Designing a nanobody against a CopG family transcriptional regulator

A protein surface made of helix and strand presents charged side chains, polar backbone groups and small nonpolar patches, most of them in contact with water. A binder must displace that water and replace the interactions lost with it, while fitting the shape underneath. This was the problem posed by a site on a bacterial CopG family transcriptional regulator, and the binder was a nanobody (VHH) of 112 residues.

Target sequence: MVSQEKRIGVVALAIHDRQARAASVNSIISQYADLVVGRMGVPYRERGLSIIALLVDGNTDALGAMTGKLGNIPGVKVRSVLLTAAGRELSPKEDS

Starting nanobody: EVQLVESGGGLVQAGGSLRLSCVASGITLSDDSLAWYRQPPGNERDWVATIEDDLLFYADSVKGRFTVSRDNAKNTLYLQMNSLEPEDTATYYCWDNDNEIWGQGTLVTVSS

This is the structural model for those sequences.
Amino acid sequence: MVSQEKRIGVVALAIHDRQARAASVNSIISQYADLVVGRMGVPYRERGLSIIALLVDGNTDALGAMTGKLGNIPGVKVRSVLLTAAGRELSPKEDS
Amino acid sequence: EVQLVESGGGLVQAGGSLRLSCVASGITLSDDSLAWYRQPPGNERDWVATIEDDLLFYADSVKGRFTVSRDNAKNTLYLQMNSLEPEDTATYYCWDNDNEIWGQGTLVTVSS
């Protein structure tokens, strides 16, 4: 049995000096677009900081690959919060 | 003083195993997002594995061969490396994302 444990959650990014890093960050997120069900970003120019929240739904391997690549970028801080399991196939309607 | 100190690197033949340790002082690792990265000679640093709460993430190139773990009582992050390949040759660094601190690295050399 190969478990494709899927999780629903949020990946938060804090990006210092977004001018220097936004292209790399966006490129990585695009590589993993299948994981991302929603995205919000707030540029805080006064503090030189951008915050991106990604609403994610995907397997833990793919989530780890995305966050690991993002965390390798100097000035990018990444944190995951996985809120619920989405990984098992359930019938939308169960027989009574 | 806040620091991460890696150890356990060395020379090993292909197919062999090593266990790396990363001991923290001045900070507590217990709730942090922790990761291993590696820098092969002459190349960019690559992500290897992450432990975040109860979640374990691995790069495709090491999945099934490497295991990351944390011992909170010893304030230590581990990387168990099995079935080593010459391509695993690199300086391995531990990273504490929450405190934004790197270790100094430990060299792993895998000979064919």

All structures and binding outcomes described here were predicted by computer, and none was measured. Residues are numbered sequentially along each chain, with no antibody numbering scheme, and CDR1, CDR2 and CDR3 are the nanobody's variable loops. Each round mutated the running best and was compared with it. At first this was the starting design, which could not be placed reliably on the target.

1. E100D shortened an acidic side chain in the binder's CDR3, where E100 had no assignable partner. Computed binding went down, and the mutation was dropped. The variant could not be placed reliably either, so no contact explained why the same charge fared worse on a shorter side chain.

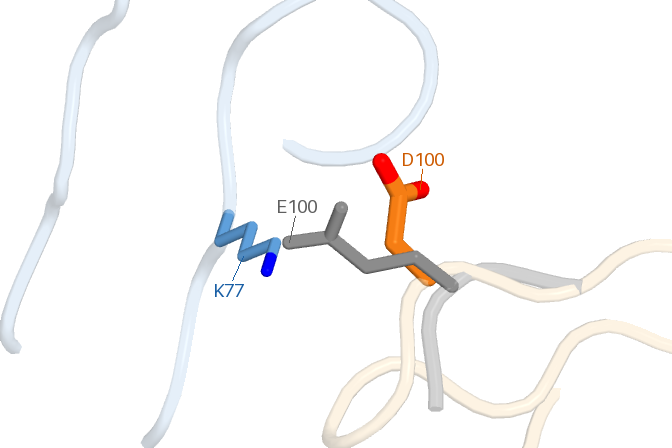
E100D is shown near target K77, with the old side chain in gray, the new one in orange and the target in blue. Dashes in these pictures mark polar contacts in a single prediction; the text goes by what most predictions agree on, which may be fewer bonds.

2. E52Q exchanged a carboxylate in the binder's CDR2, its contacts unknown, for a neutral amide of similar size. The modelled interaction got weaker, so E52 stayed. Placement remained uncertain, although so conservative a change suggested that the negative charge might be useful.

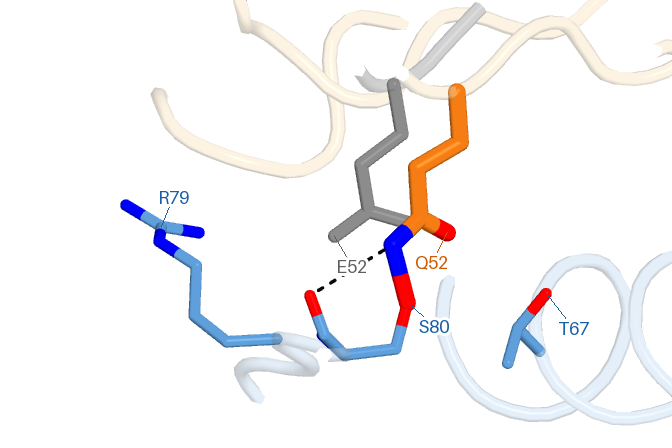
E52Q is shown with target T67, R79 and S80.

3. N97E lengthened a CDR3 side chain and made it acidic. What the binder's N97 touched at this stage could not be established. The mutation lowered computed binding and was discarded, leaving no dependable structure from which to separate the effects of length and charge.

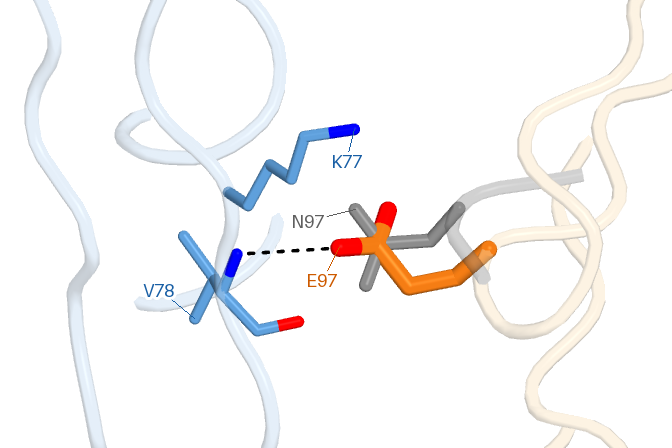
N97E appears beside target K77 and V78.

4. D32S put a small hydroxyl side chain in place of a CDR1 aspartate with no established partner. The result was a weaker modelled interaction, and the binder kept D32. Lost charge was a possible cause, but the complex was too uncertain to support that reading.

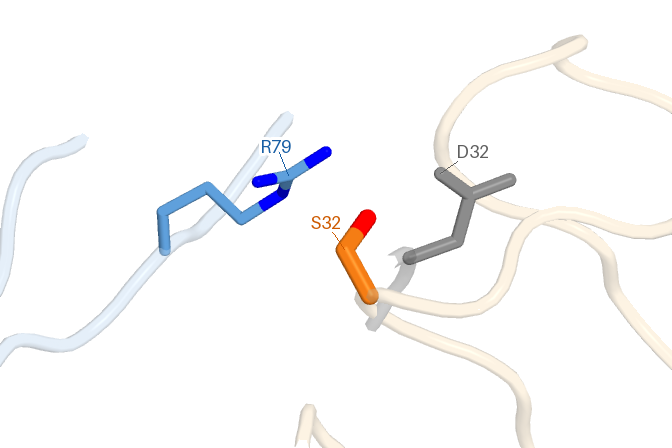
D32S is drawn next to target R79.

5. E52P replaced the binder's CDR2 glutamate, still without defined contacts, with proline. Computed binding fell, and the mutation was set aside. No settled binding mode emerged. Proline restricts the backbone, but both replacements at this position also removed the carboxylate, which offered a simpler common explanation.

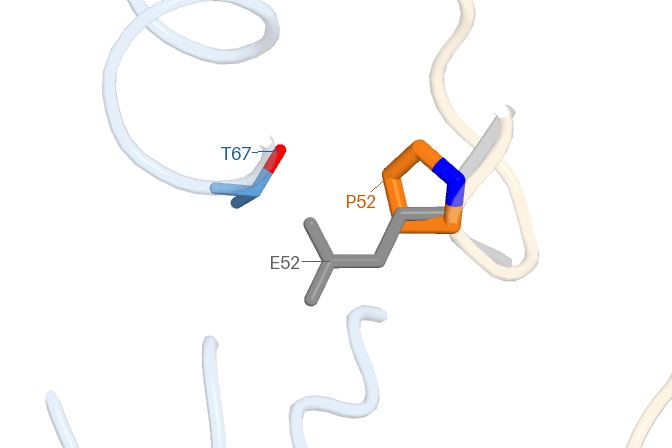
E52P is shown near target T67, with the old binder laid onto the new pose.

6. D31Y introduced a large aromatic ring into CDR1, where the binder's D31 had no known partner. The modelled interaction weakened, and D31 was retained. Tyrosine is common in antibody interfaces, but it brought no reliable placement here, and the cause of the loss remained unclear.

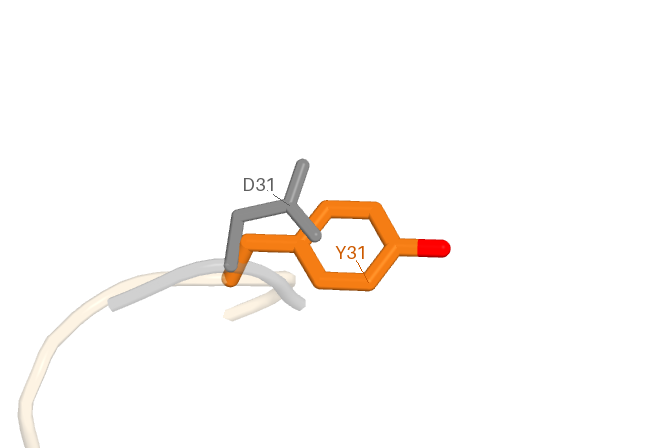
D31Y is shown with no target residue close enough to be drawn.

7. D31S/D98K removed an acid from the binder's CDR1 and reversed a charge in CDR3. Neither aspartate had assignable contacts. Together the mutations sent computed binding down, and neither was kept. The variant had no trustworthy orientation, and although its more positive charge may have mattered, the loss could not be traced to either mutation alone.

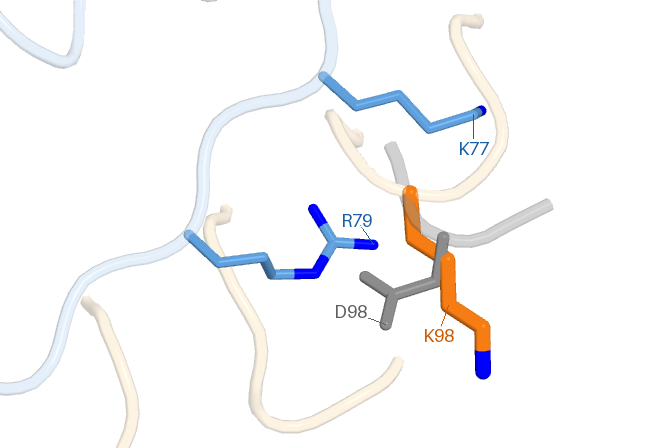
The D98K mutation is shown with target K77 and R79.

8. S33G removed the side chain of a CDR1 serine whose contacts were undefined. Computed binding declined, leaving the starting design as the running best. Glycine may have made the loop more flexible, but there was no dependable complex against which to check this.

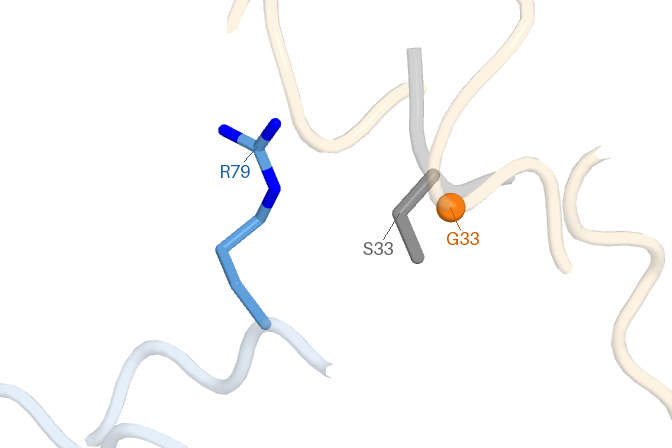
S33G appears near target R79.

9. F57M replaced a rigid aromatic ring in the binder's CDR2, with no established contacts, by a flexible thioether. The modelled interaction got stronger, and the variant became the running best. The nanobody now had a credible position on the target, with M57 resting against target T60 and G64. Glycine leaves a shallow patch of helix exposed, and methionine may have conformed to it more easily than phenylalanine could.

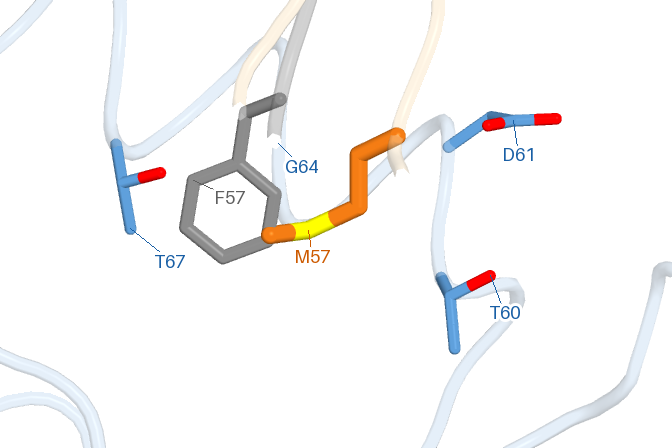
F57M is shown with target T60, D61, G64 and T67.

10. D54Y/L56Y placed two tyrosines in CDR2. The binder's D54 had made no persistent target contact, while L56 only grazed target D61. Computed binding went down, and both mutations were dropped. The nanobody lost its well-defined placement, perhaps through added bulk or lost charge, though the share of each mutation was unknown.

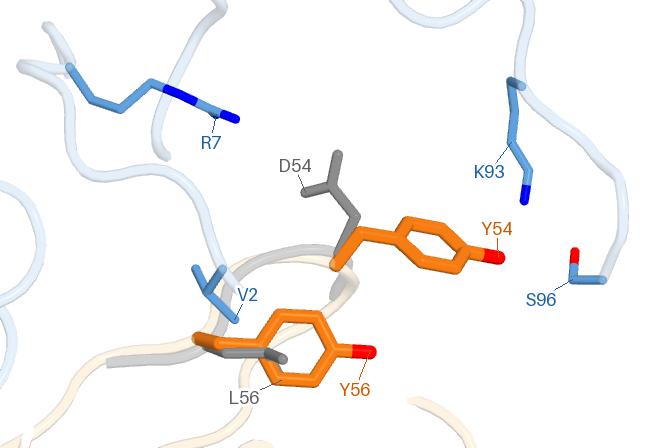
D54Y/L56Y is laid onto the earlier design's pose, with target V2, R7, K93 and S96.

11. D32E extended the binder's D32, which had no consistent partner on the target, by one methylene group. Computed binding was essentially unchanged, and the running best kept D32. The longer E32 did form a salt bridge with target R79. An exposed ion pair has costs in desolvation and side-chain freedom, and these may have cancelled its benefit.

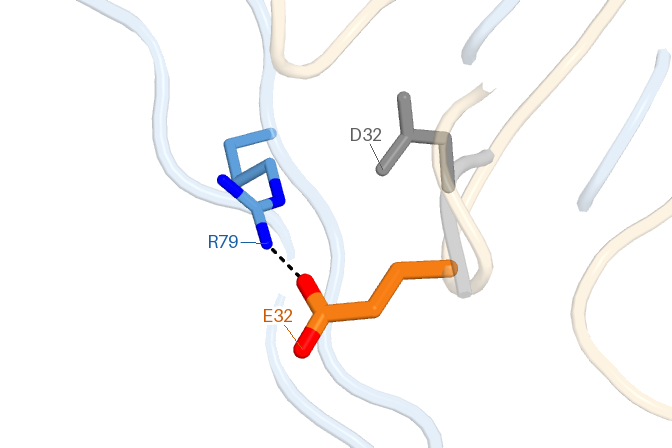
D32E is shown with target R79, the old binder being laid onto the new pose.

12. D54F substituted a hydrophobic ring for the CDR2 aspartate that lacked a lasting target contact. The modelled interaction became much weaker, so D54 stayed. The variant could no longer be positioned with confidence. Both designs with an aromatic residue here had lost ground, suggesting that aspartate supported the loop's shape or charge, although no direct contact accounted for this.

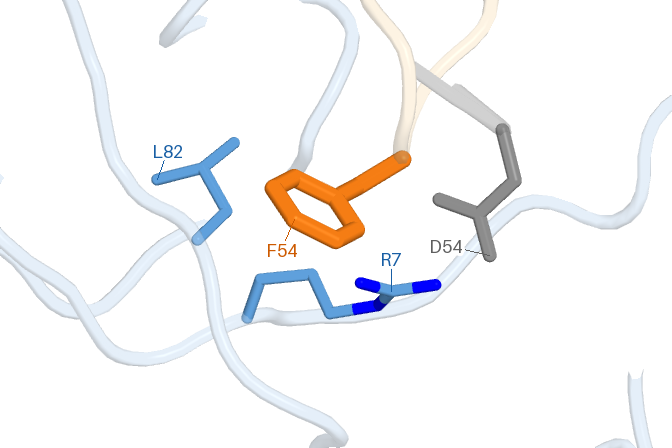
D54F is laid onto the earlier design's pose beside target R7 and L82.

13. L55W enlarged a CDR2 leucine that lay against target R7 and L82. Computed binding dropped sharply, and the mutation was rejected. No reliable contacts could be assigned to W55. The indole was plausibly too bulky for the space that leucine had occupied.

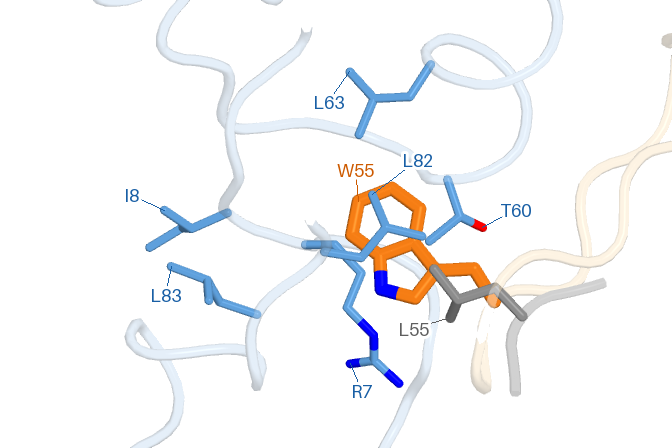
L55W is shown among target R7, I8, T60, L63, L82 and L83.

14. L55D replaced the same leucine, in contact with target R7 and L82, with a short acid. Computed binding went up, and L55D joined F57M in the running best. The binder's D55 traded the leucine's packing for a salt bridge with target R7. Taken with the tryptophan result, this suggested that a compact, complementary charge suited the position better than hydrophobic surface did.

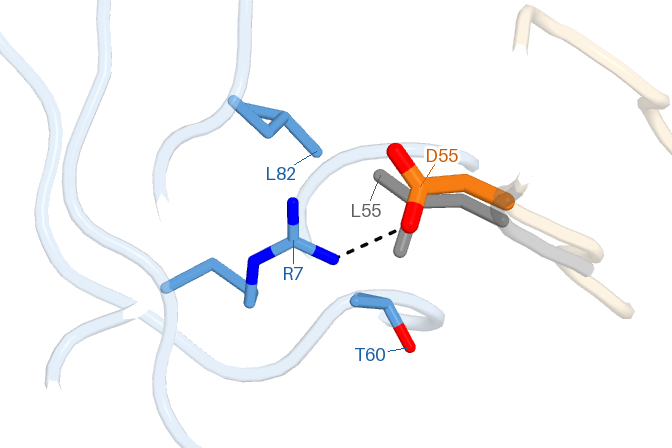
L55D is shown with target R7, T60 and L82.

15. S33W put an indole in place of the CDR1 serine, which now sat against target R79. The modelled interaction got weaker, and S33 remained. W33 touched target T67, V78 and R79, so a wider reach did not ensure a better result. The ring may have covered polar groups without replacing their hydrogen bonds to water.

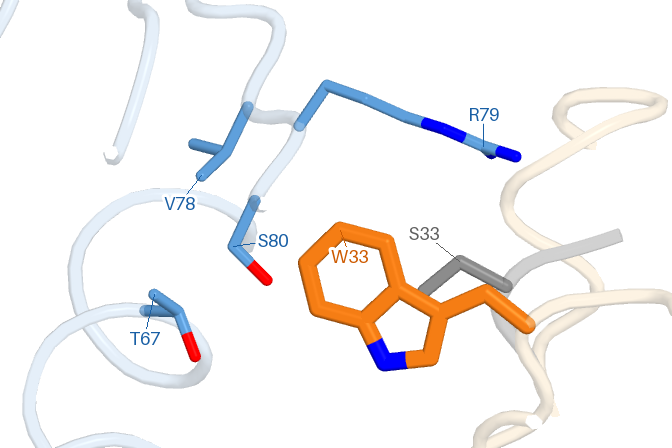
S33W appears with target T67, V78, R79 and S80.

16. N97P changed the CDR3 asparagine that now hydrogen-bonded to the backbone of target V78. Computed binding decreased, and the mutation was not kept. P97, which cannot donate a hydrogen bond, merely brushed target K77 and V78. Target R79 also lost its packing with binder S33 and its salt bridge with binder E52, suggesting that the disturbance had spread to the other loops.

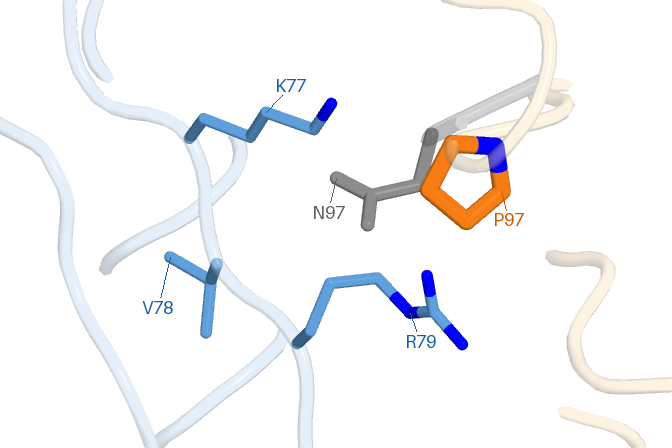
N97P is drawn with target K77, V78 and R79.

17. D32E/S33R altered adjacent CDR1 residues, of which D32 had no stable target contact and S33 leaned on target R79. The modelled interaction became much stronger, and both mutations entered the running best. E32 packed against target R79 and formed a salt bridge with it, while the bridge from binder D98 to that arginine was lost. R33 also lay against R79 and made hydrogen bonds to target T67, including its backbone. D32E alone had made little difference in round 11, before L55D was present, so the gain probably depended on R33, alone or in cooperation with E32. Unlike serine, glycine or tryptophan, arginine carries several hydrogen-bond donors at the end of a long, flexible chain.

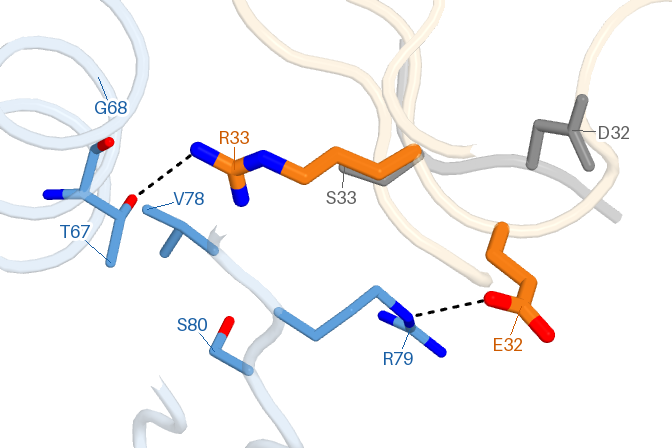
D32E/S33R is shown with target T67, G68, V78, R79 and S80.

18. L56D/N97R added an acid to CDR2 and a base to CDR3. The binder's L56 had lightly touched target T60 and D61, and N97 had hydrogen-bonded to the backbone of target V78. Computed binding fell steeply, and the running best stood. The variant had no dependable placement. Repulsion between binder D56 and target D61, or between binder R97 and target K77 and R79, was plausible, but neither mutation was tested alone.

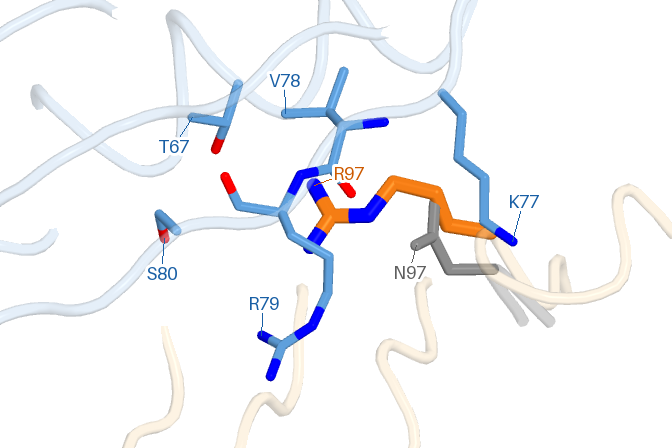
The N97R mutation is laid onto the earlier design's pose, with target T67, K77, V78, R79 and S80.

The best design overall came from round 17 and carried D32E/S33R/L55D/F57M. Its computed binding was far stronger than that of the starting nanobody, and its interface was predicted with confidence.

Final nanobody: EVQLVESGGGLVQAGGSLRLSCVASGITLSDERLAWYRQPPGNERDWVATIEDDDLMYADSVKGRFTVSRDNAKNTLYLQMNSLEPEDTATYYCWDNDNEIWGQGTLVTVSS

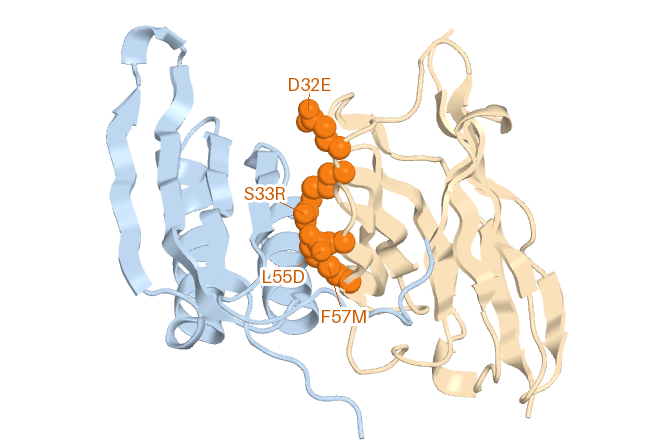
The whole final complex is shown with the target in pale blue, the binder in pale orange and the side chains that differ from the start as orange spheres.

Along the target's strands, the predictions favored acidic side chains facing the basic residues. Binder E32, E52 and D53 formed salt bridges with target R79, binder D55 paired with target R7, and binder E100 with target K77. Hydrogen bonds supplemented these, from binder E52 to target S80 and from the small, neutral N97 to the backbone of target V78.

On the helical part of the site, they favored flexible side chains and well-placed polar groups: methionine at binder position 57 against target T60 and G64, and arginine at position 33, alongside E32, reaching target T67. Several binder residues that were never mutated also made contact. W47 covered target G64, A65 and G68, Y37 met target G68 and N72, and R45 hydrogen-bonded to target N72. The binder's K63 and the backbone of its Y58 engaged target D61.

The predictions disfavored large aromatic replacements at binder positions 31, 33, 54 and 55, along with every variant that removed an acid from the loops or replaced N97. Placement appeared to matter as much as net charge, since N97E and E100D both lowered computed binding and the best design had gained an arginine. The favored binder offered acids within reach of target R7, K77 and R79, hydrogen-bond partners for exposed backbone, and a pliable nonpolar side chain against the helix.